Student: What surface does this minibinder cover on its target, an ASCH domain-containing protein from Euryarchaeota?

The target sequence is: MNVILSIRPKYAQLILSGVKKYEFRKSIFSNRYIYEVYVYATSPIKKIVGVFNIGNIVKASPNELWNQFGHLSGLNEAEFFDYFHDTQIGFAIEIKNIETFDAPIDPMEQIPGFNPPQSFCYLKYSLVPECISIAGYINPGISLSGLLHDHQSVEGGLPADRPAP

The starting binder is: MSEEERRRDREEARAFYEEWARENGGLAERQGLSPADARRMFRAAMHLRYGFSPRRFERFVREQGLEEEYSAEALLAALRQ

Modelled complex:
């Protein structure tokens, strides 16, 4: 199982450069078998710009997350606590093996029925250079839009319409 | 490329640099960034904004005479604000 993760361009650059080693979220995907995380840089970019693997996922209070990982996240303290202002428990996702796509992928062109997720959505196949050749690998009879509808924004459906910092 | 086109490109690149520095102010201190980190960040930002490959970025810097302005040390200094 793969994930498309929405990230604001400001923080996407930090991921692509390797400066941002941890991504914070209020909610996380419940599936523990995530292989690839695609970085969807939100407006005005609106492209999939890279891919990484998940290292550790740490569930803790905002204070604990900030003390442990704040200096590896690319955020300032005000940004972090503003994001978590209404939250008692959060998640830190370790970013490993970041790869930048030389040619960004337009998900509107490559994924039929794609709607940009508020936070993230699932994807049952790979978008790596041969991704089209394996598109039928998981379930060749089901459209990509059908695969995306069931998983989009379940835990990310909170009132914030922006991706986490 | 004409001299006028080069001048416009430099002006746009300068505006982008200033915005990038504002958006990321203080990051170098908060994370203890090296000069190499700062340069990788700026290159990633240029890639996102303009689609520059690393090779195309280095050529742009050279052709526009921006080696000092886009040096790792200068970019790190910009992130210390």
């Amino acid at each position: 199982m793969n994930v498309i993760l929405s990230i604001r361009p400001k923080y996407a650059q930090l991921i692509l450069s390797g400066v941002k080693k941890y991504e914070f979220r209020k909610s996380i995907f419940s599936n523990r078998y995530i292989y690839e995380v695609y970085v969807y840089a939100t407006s005005p970019i609106k492209k999939i710009v890279g891919v990484f693997n998940i290292g550790n996922i740490v569930k803790a209070s905002p204070n604990e997350l900030w003390n442990q990982f704040g200096h590896l996240s690319g955020l300032n303290e005000a940004e972090f606590f503003d994001y978590f202002h209404d939250t008692q428990i959060g998640f830190a996702i370790e970013i490993k093996n970041i790869e930048t796509f030389d040619a960004p992928i337009d998900p509107m062109e490559q994924i039929p029925g794609f709607n940009p997720p508020q936070s993230f959505c699932y994807l049952k196949y790979s978008l790596v250079p041969e991704c089209i050749s394996i598109a039928g690998y998981i379930n060749p009879g089901i459209s990509l839009s059908g695969l995306l509808h069931d998983h989009q924004s379940v835990e990310g459906g909170l009132p914030a319409d922006r991706p986490a910092p | 490329m004409s001299e006028e086109e080069r001048r416009r490109d430099r002006e746009e690149a300068r505006a982008f640099y200033e915005e990038w520095a504002r958006e990321n102010g203080g990051l170098a201190e908060r994370q203890g960034l090296s000069p190499a980190d700062a340069r990788r960040m700026f290159r990633a930002a240029m890639h996102l904004r303009y689609g520059f490959s690393p090779r195309r970025f280095e050529r742009f810097v050279r052709e526009q005479g921006l080696e000092e302005e886009y040096s790792a040390e200068a970019l790190l200094a910009a992130l210390r604000q």

Tutor: It covers the target's helix from K10 to S17, nearby V19, and loops around G74 and D102. Every structure and binding outcome here comes from a model rather than a measurement.

Student: What does M41L do in binder helix 3?

Tutor: Predicted affinity falls sharply. Methionine rests against the target's L14, S17 and V19, whereas the leucine variant has no reliable placement. This spot may need a flexible, unbranched chain.

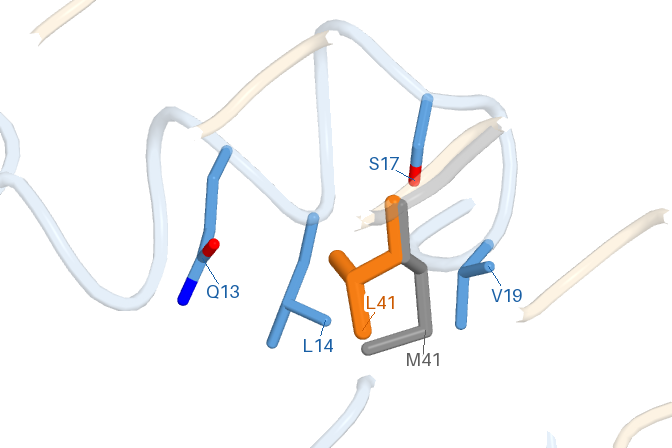
M41L beside target Q13, L14, S17 and V19, with the old side chain gray, the new one orange and target residues blue. In every panel, a dashed line is a polar contact in that particular model; the discussion ignores those that don't recur across predictions.

Student: And L48Q, in the same helix?

Tutor: It is expected to reduce affinity. Leucine touches target A12, Q13, L16 and V49. Glutamine meets P9, Q13 and I45 and hydrogen-bonds to P9's backbone, while binder W20 loses its bond to Q13. The new bond probably cannot repay the lost hydrophobic packing.

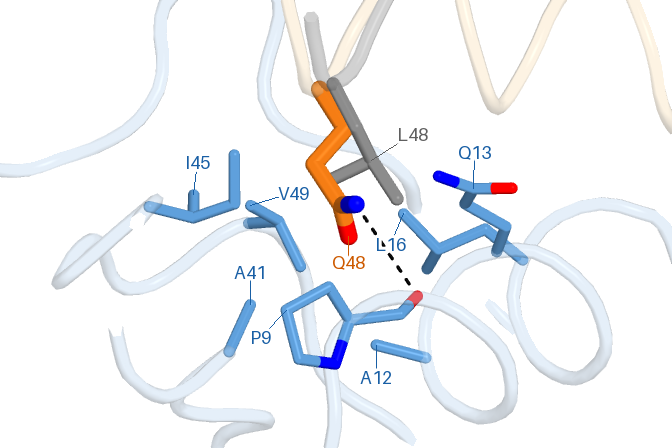
L48Q among target P9, A12, Q13, L16, I45 and V49.

Student: What about F52L, in the loop after helix 3?

Tutor: Predicted affinity rises, making this the reference, the design that later swaps build on and are compared with. Phenylalanine has no lasting contact, but leucine reaches target L144 and L147. Binder D9 also picks up target L144 and S145, and binder Y50 meets L148, suggesting a better fit along this hydrophobic helix.

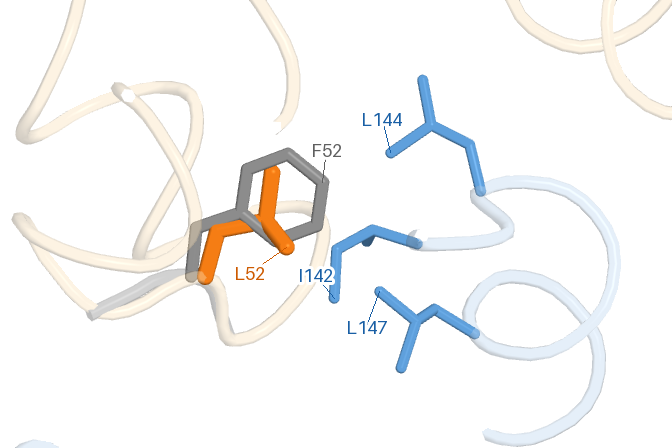
F52L near target I142, L144 and L147, with the old binder laid onto the new pose.

Student: How does A44G fare in helix 3?

Tutor: It is computed to be strongly unfavorable. Alanine nestles against target Q13, L16 and S17, while glycine only grazes Q13, and binder W20's hydrogen bond disappears. Removing the methyl group may leave a gap and loosen the helix.

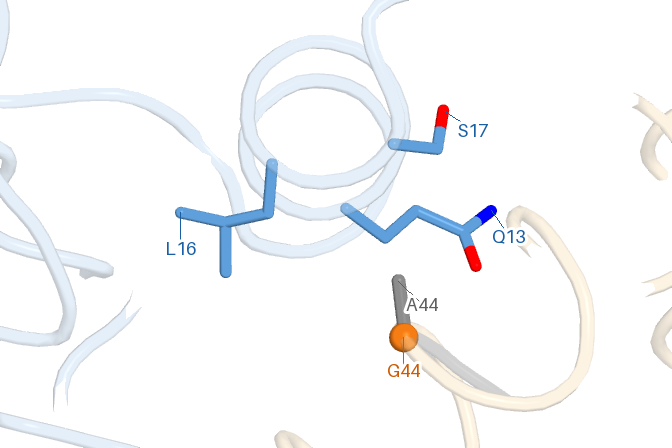
A44G facing target Q13, L16 and S17.

Student: And H47Q, a turn further along?

Tutor: This swap is predicted to improve binding and joins the reference. Histidine lies against target T100 and D102 and bonds to F101's backbone. Glutamine instead hydrogen-bonds to D102, whose carboxylate plausibly suits an amide donor. Elsewhere, binder R30 gains a bond to target L75's backbone, and binder R40 loses its packing against S17.

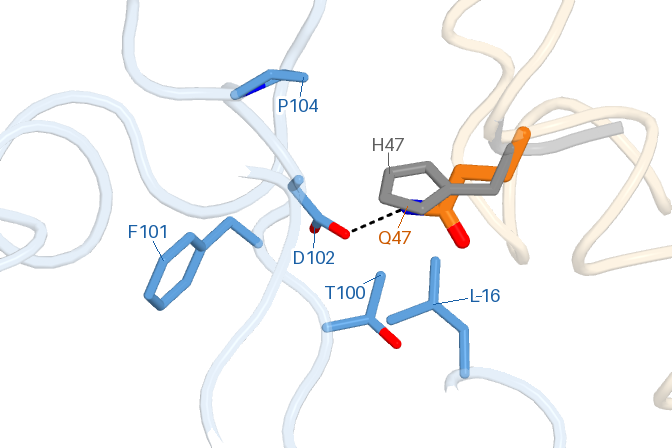
H47Q beside target T100, F101 and D102.

Student: What happens with L27I in helix 2?

Tutor: Predicted affinity holds about steady, so the reference stays. Both isomers touch target L14 and G74, although the binder shifts, losing its N24 bond to target Q13 and its F60 contact with L144.

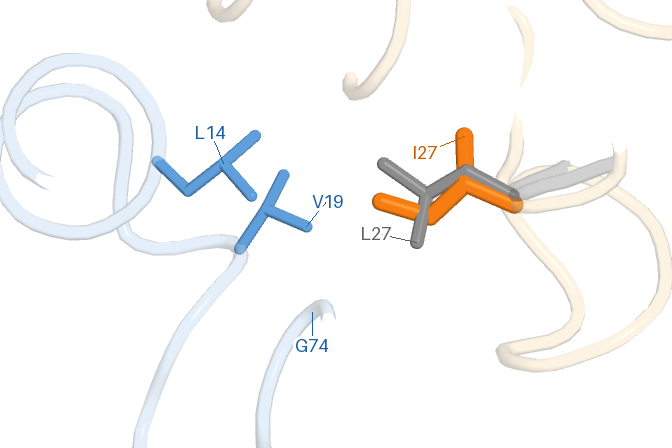
L27I near target L14, V19 and G74.

Student: And Q31E, also in helix 2?

Tutor: It is computed to be about neutral and is not kept. Both residues lean on target H71 and L72. Glutamine bonds to the backbone of V19, H71 and G74, glutamate to that of S73 and G74, so one arrangement seems to substitute for the other.

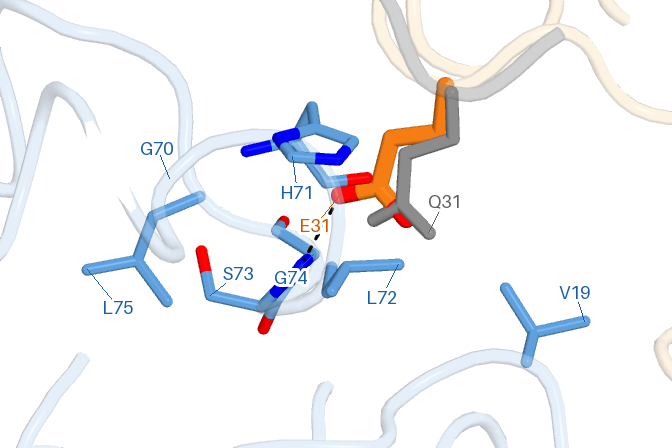
Q31E with target V19 and the loop from G70 to L75.

Student: What if M1Y, D9Y, A44N and L48V come together?

Tutor: That variant is expected to be a much weaker binder, with no dependable pose. In the reference, M1 only brushes target S143, but D9 engages target L144 and S145, while A44 and L48 fit against the target's first helix. Crowding at 44 or shorter reach at 48 could matter, though no single swap can be blamed.

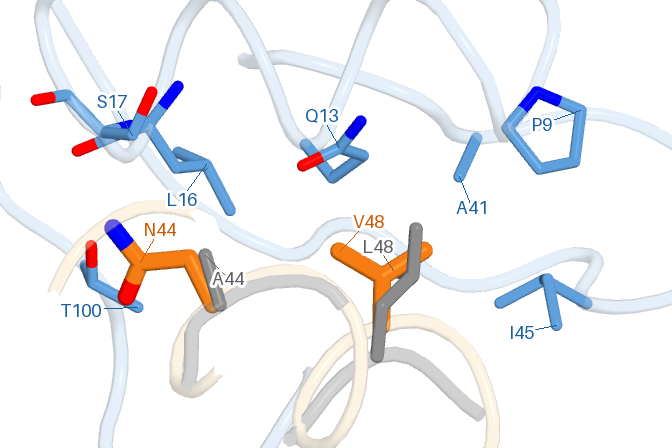
L48V and A44N among target P9, Q13, L16, S17 and I45.

Student: How about Y50S, at the end of helix 3?

Tutor: Predicted affinity falls steeply. Tyrosine covers target L144 and L147, and with serine no convincing complex emerges. Serine is probably too small and polar for those leucines.

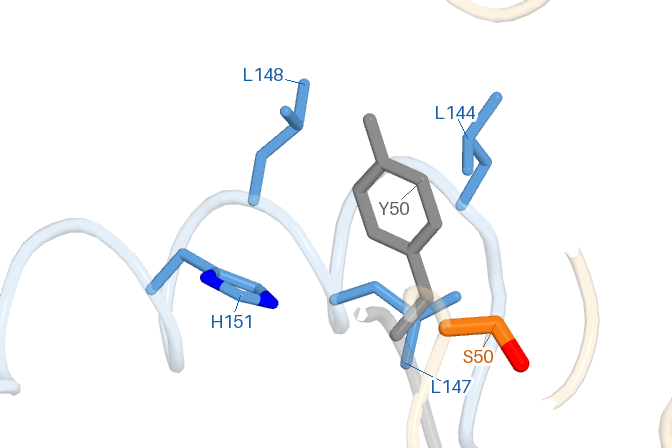
Y50S laid onto the earlier design's pose, near target L144, L147, L148 and H151.

Student: And next door, R49F?

Tutor: It is predicted to impair binding severely. Arginine touches target H151 and bonds to it through its own backbone. Phenylalanine instead meets target P9 and I45, and the binder moves, gaining some contacts but losing D9's hold on L144 and S145 and W20's bond to Q13. The ring may pull the interface out of register.

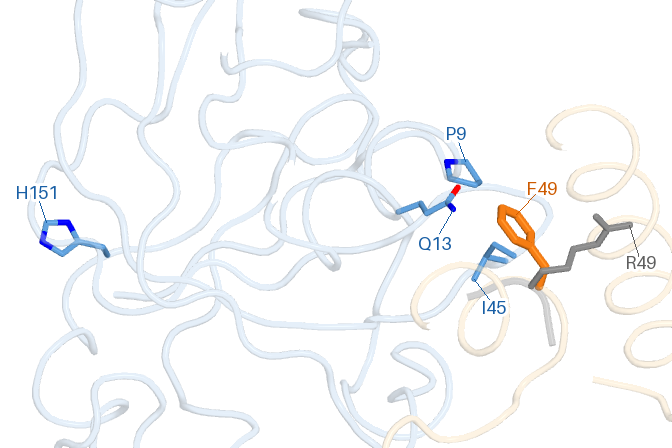
R49F with target P9, Q13, I45 and H151.

Student: What does E5V do in helix 1?

Tutor: Little change in affinity is expected, and the reference stands. Glutamate has no steady partner and valine merely skims target S143, which suggests a peripheral position, even though binder R59 gains contact with target P140.

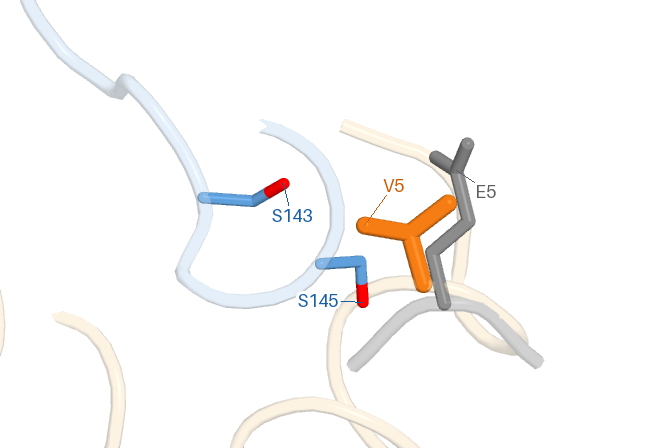
E5V near target S143 and S145.

Student: And Y50F?

Tutor: Predicted binding is about the same, so tyrosine stays. Phenylalanine contacts target L144 and L148 in place of L144 and L147. The hydroxyl appears dispensable as long as the ring remains.

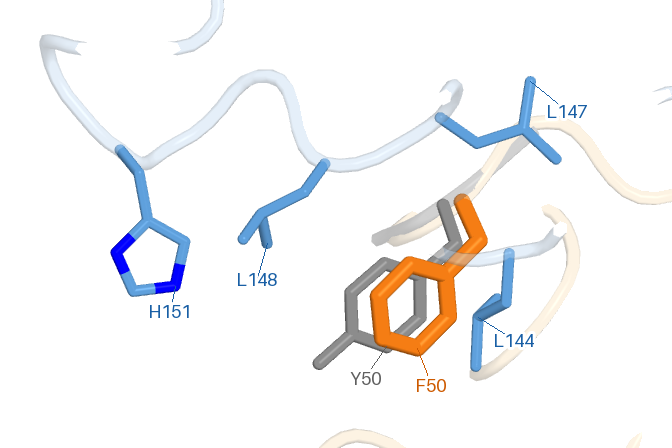
Y50F against target L144, L147, L148 and H151.

Student: What about L33T, A45G, L52H and F60W together?

Tutor: They are expected to reduce affinity greatly. Binder positions 33 and 60 lose target V19 and L144 respectively, 45 scarcely reaches Q13, and 52 gives up a faint touch on I142. The pose shifts, adding some contacts but detaching binder D9 from L144 and binder L27 from L14. Lost hydrophobic packing is a likely cause, but the swaps cannot be separated.

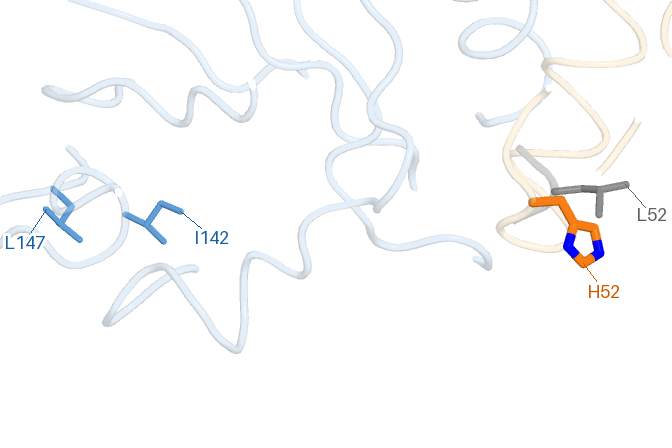
L52H near target I142 and L147.

Student: How does P54E fare in helix 4?

Tutor: Computed affinity hardly moves, leaving the reference unchanged. Either residue only brushes target D102, and a new contact there from binder S53 brings no clear benefit.

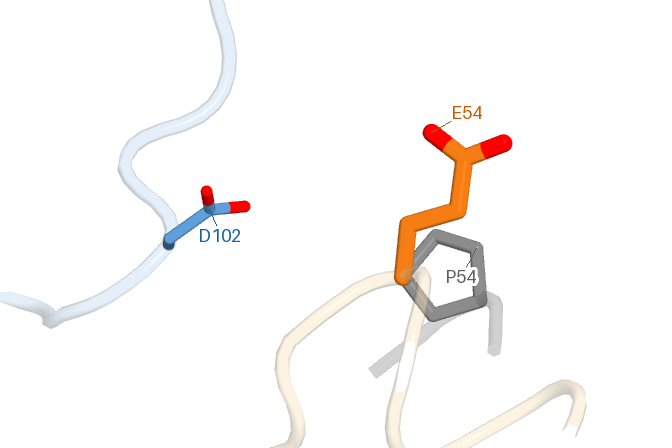
P54E beside target D102.

Student: And N24H, L27I, S53T and R55K together?

Tutor: The set is expected to enhance affinity and becomes the reference. Histidine keeps asparagine's hydrogen bond to target Q13 and adds packing against K10, Q13 and L14. Threonine sits more firmly on target D102, isoleucine retains L14 and G74, and position 55 still has no steady partner. Binder R56 gains target I142, while binder M41 and A45 lose S17 and Q13 respectively. The added packing may explain the gain, but only L27I appears alone, and there it is neutral.

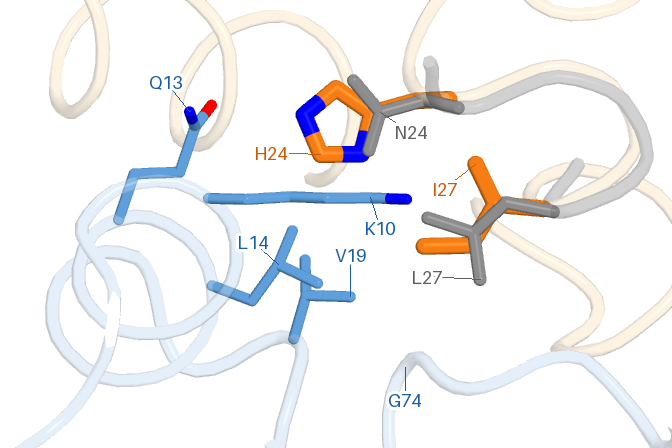
N24H and L27I against target K10, Q13, L14, V19 and G74.

Student: What does Y50I do?

Tutor: It is computed to be highly unfavorable. Tyrosine lies across target L144 and L147, whereas the isoleucine variant cannot be placed reliably. With serine also failing and phenylalanine tolerated, this position seems to need an aromatic ring beyond mere hydrophobicity.

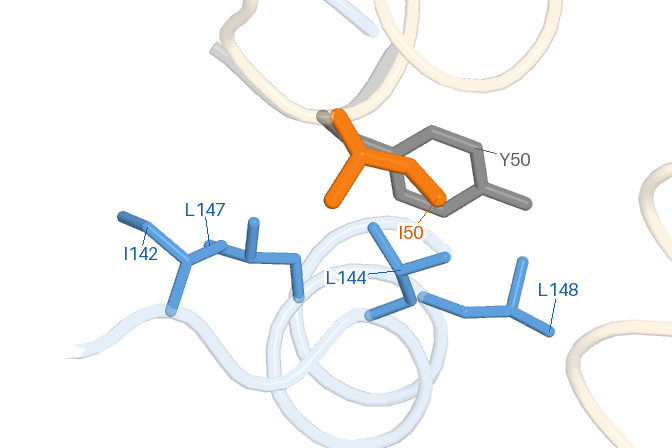
Y50I laid onto the earlier design's pose, near target I142, L144, L147 and L148.

Student: Which design is best overall?

Tutor: The one carrying N24H, L27I, H47Q, F52L, S53T and R55K. It is expected to be a far stronger binder than the start, with a confidently modelled interface.

Its sequence is: MSEEERRRDREEARAFYEEWAREHGGIAERQGLSPADARRMFRAAMQLRYGLTPKRFERFVREQGLEEEYSAEALLAALRQ

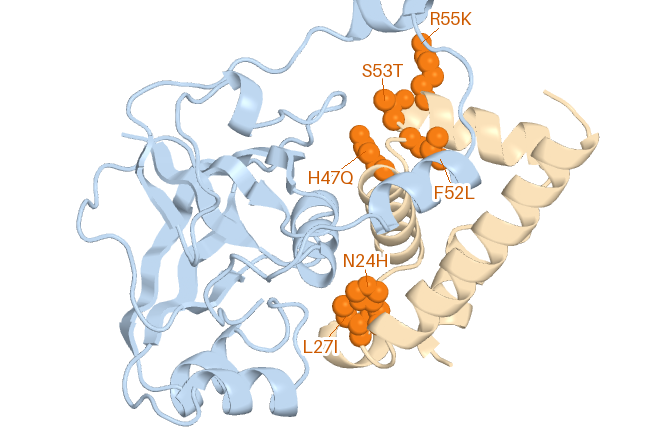
The final complex, with the target pale blue, the binder pale orange and side chains that differ from the start as orange spheres.

Student: So what does this target want from a binder?

Tutor: Against the target's first helix, the predictions favor closely fitted nonpolar side chains: methionine at binder position 41, alanine at 44 and leucine at 48. For the patch from target I142 to L148, they favor an aromatic ring at 50 and leucine over phenylalanine at 52. The preferred polar contacts run from binder W20 and H24 to target Q13, from binder Q47 to target D102, and from glutamine or glutamate at 31 to the backbone around target G74, though H24 is supported only as part of a group. The predictions argue against leucine at 41, glycine at 44, glutamine at 48, phenylalanine at 49 and losing the ring at 50.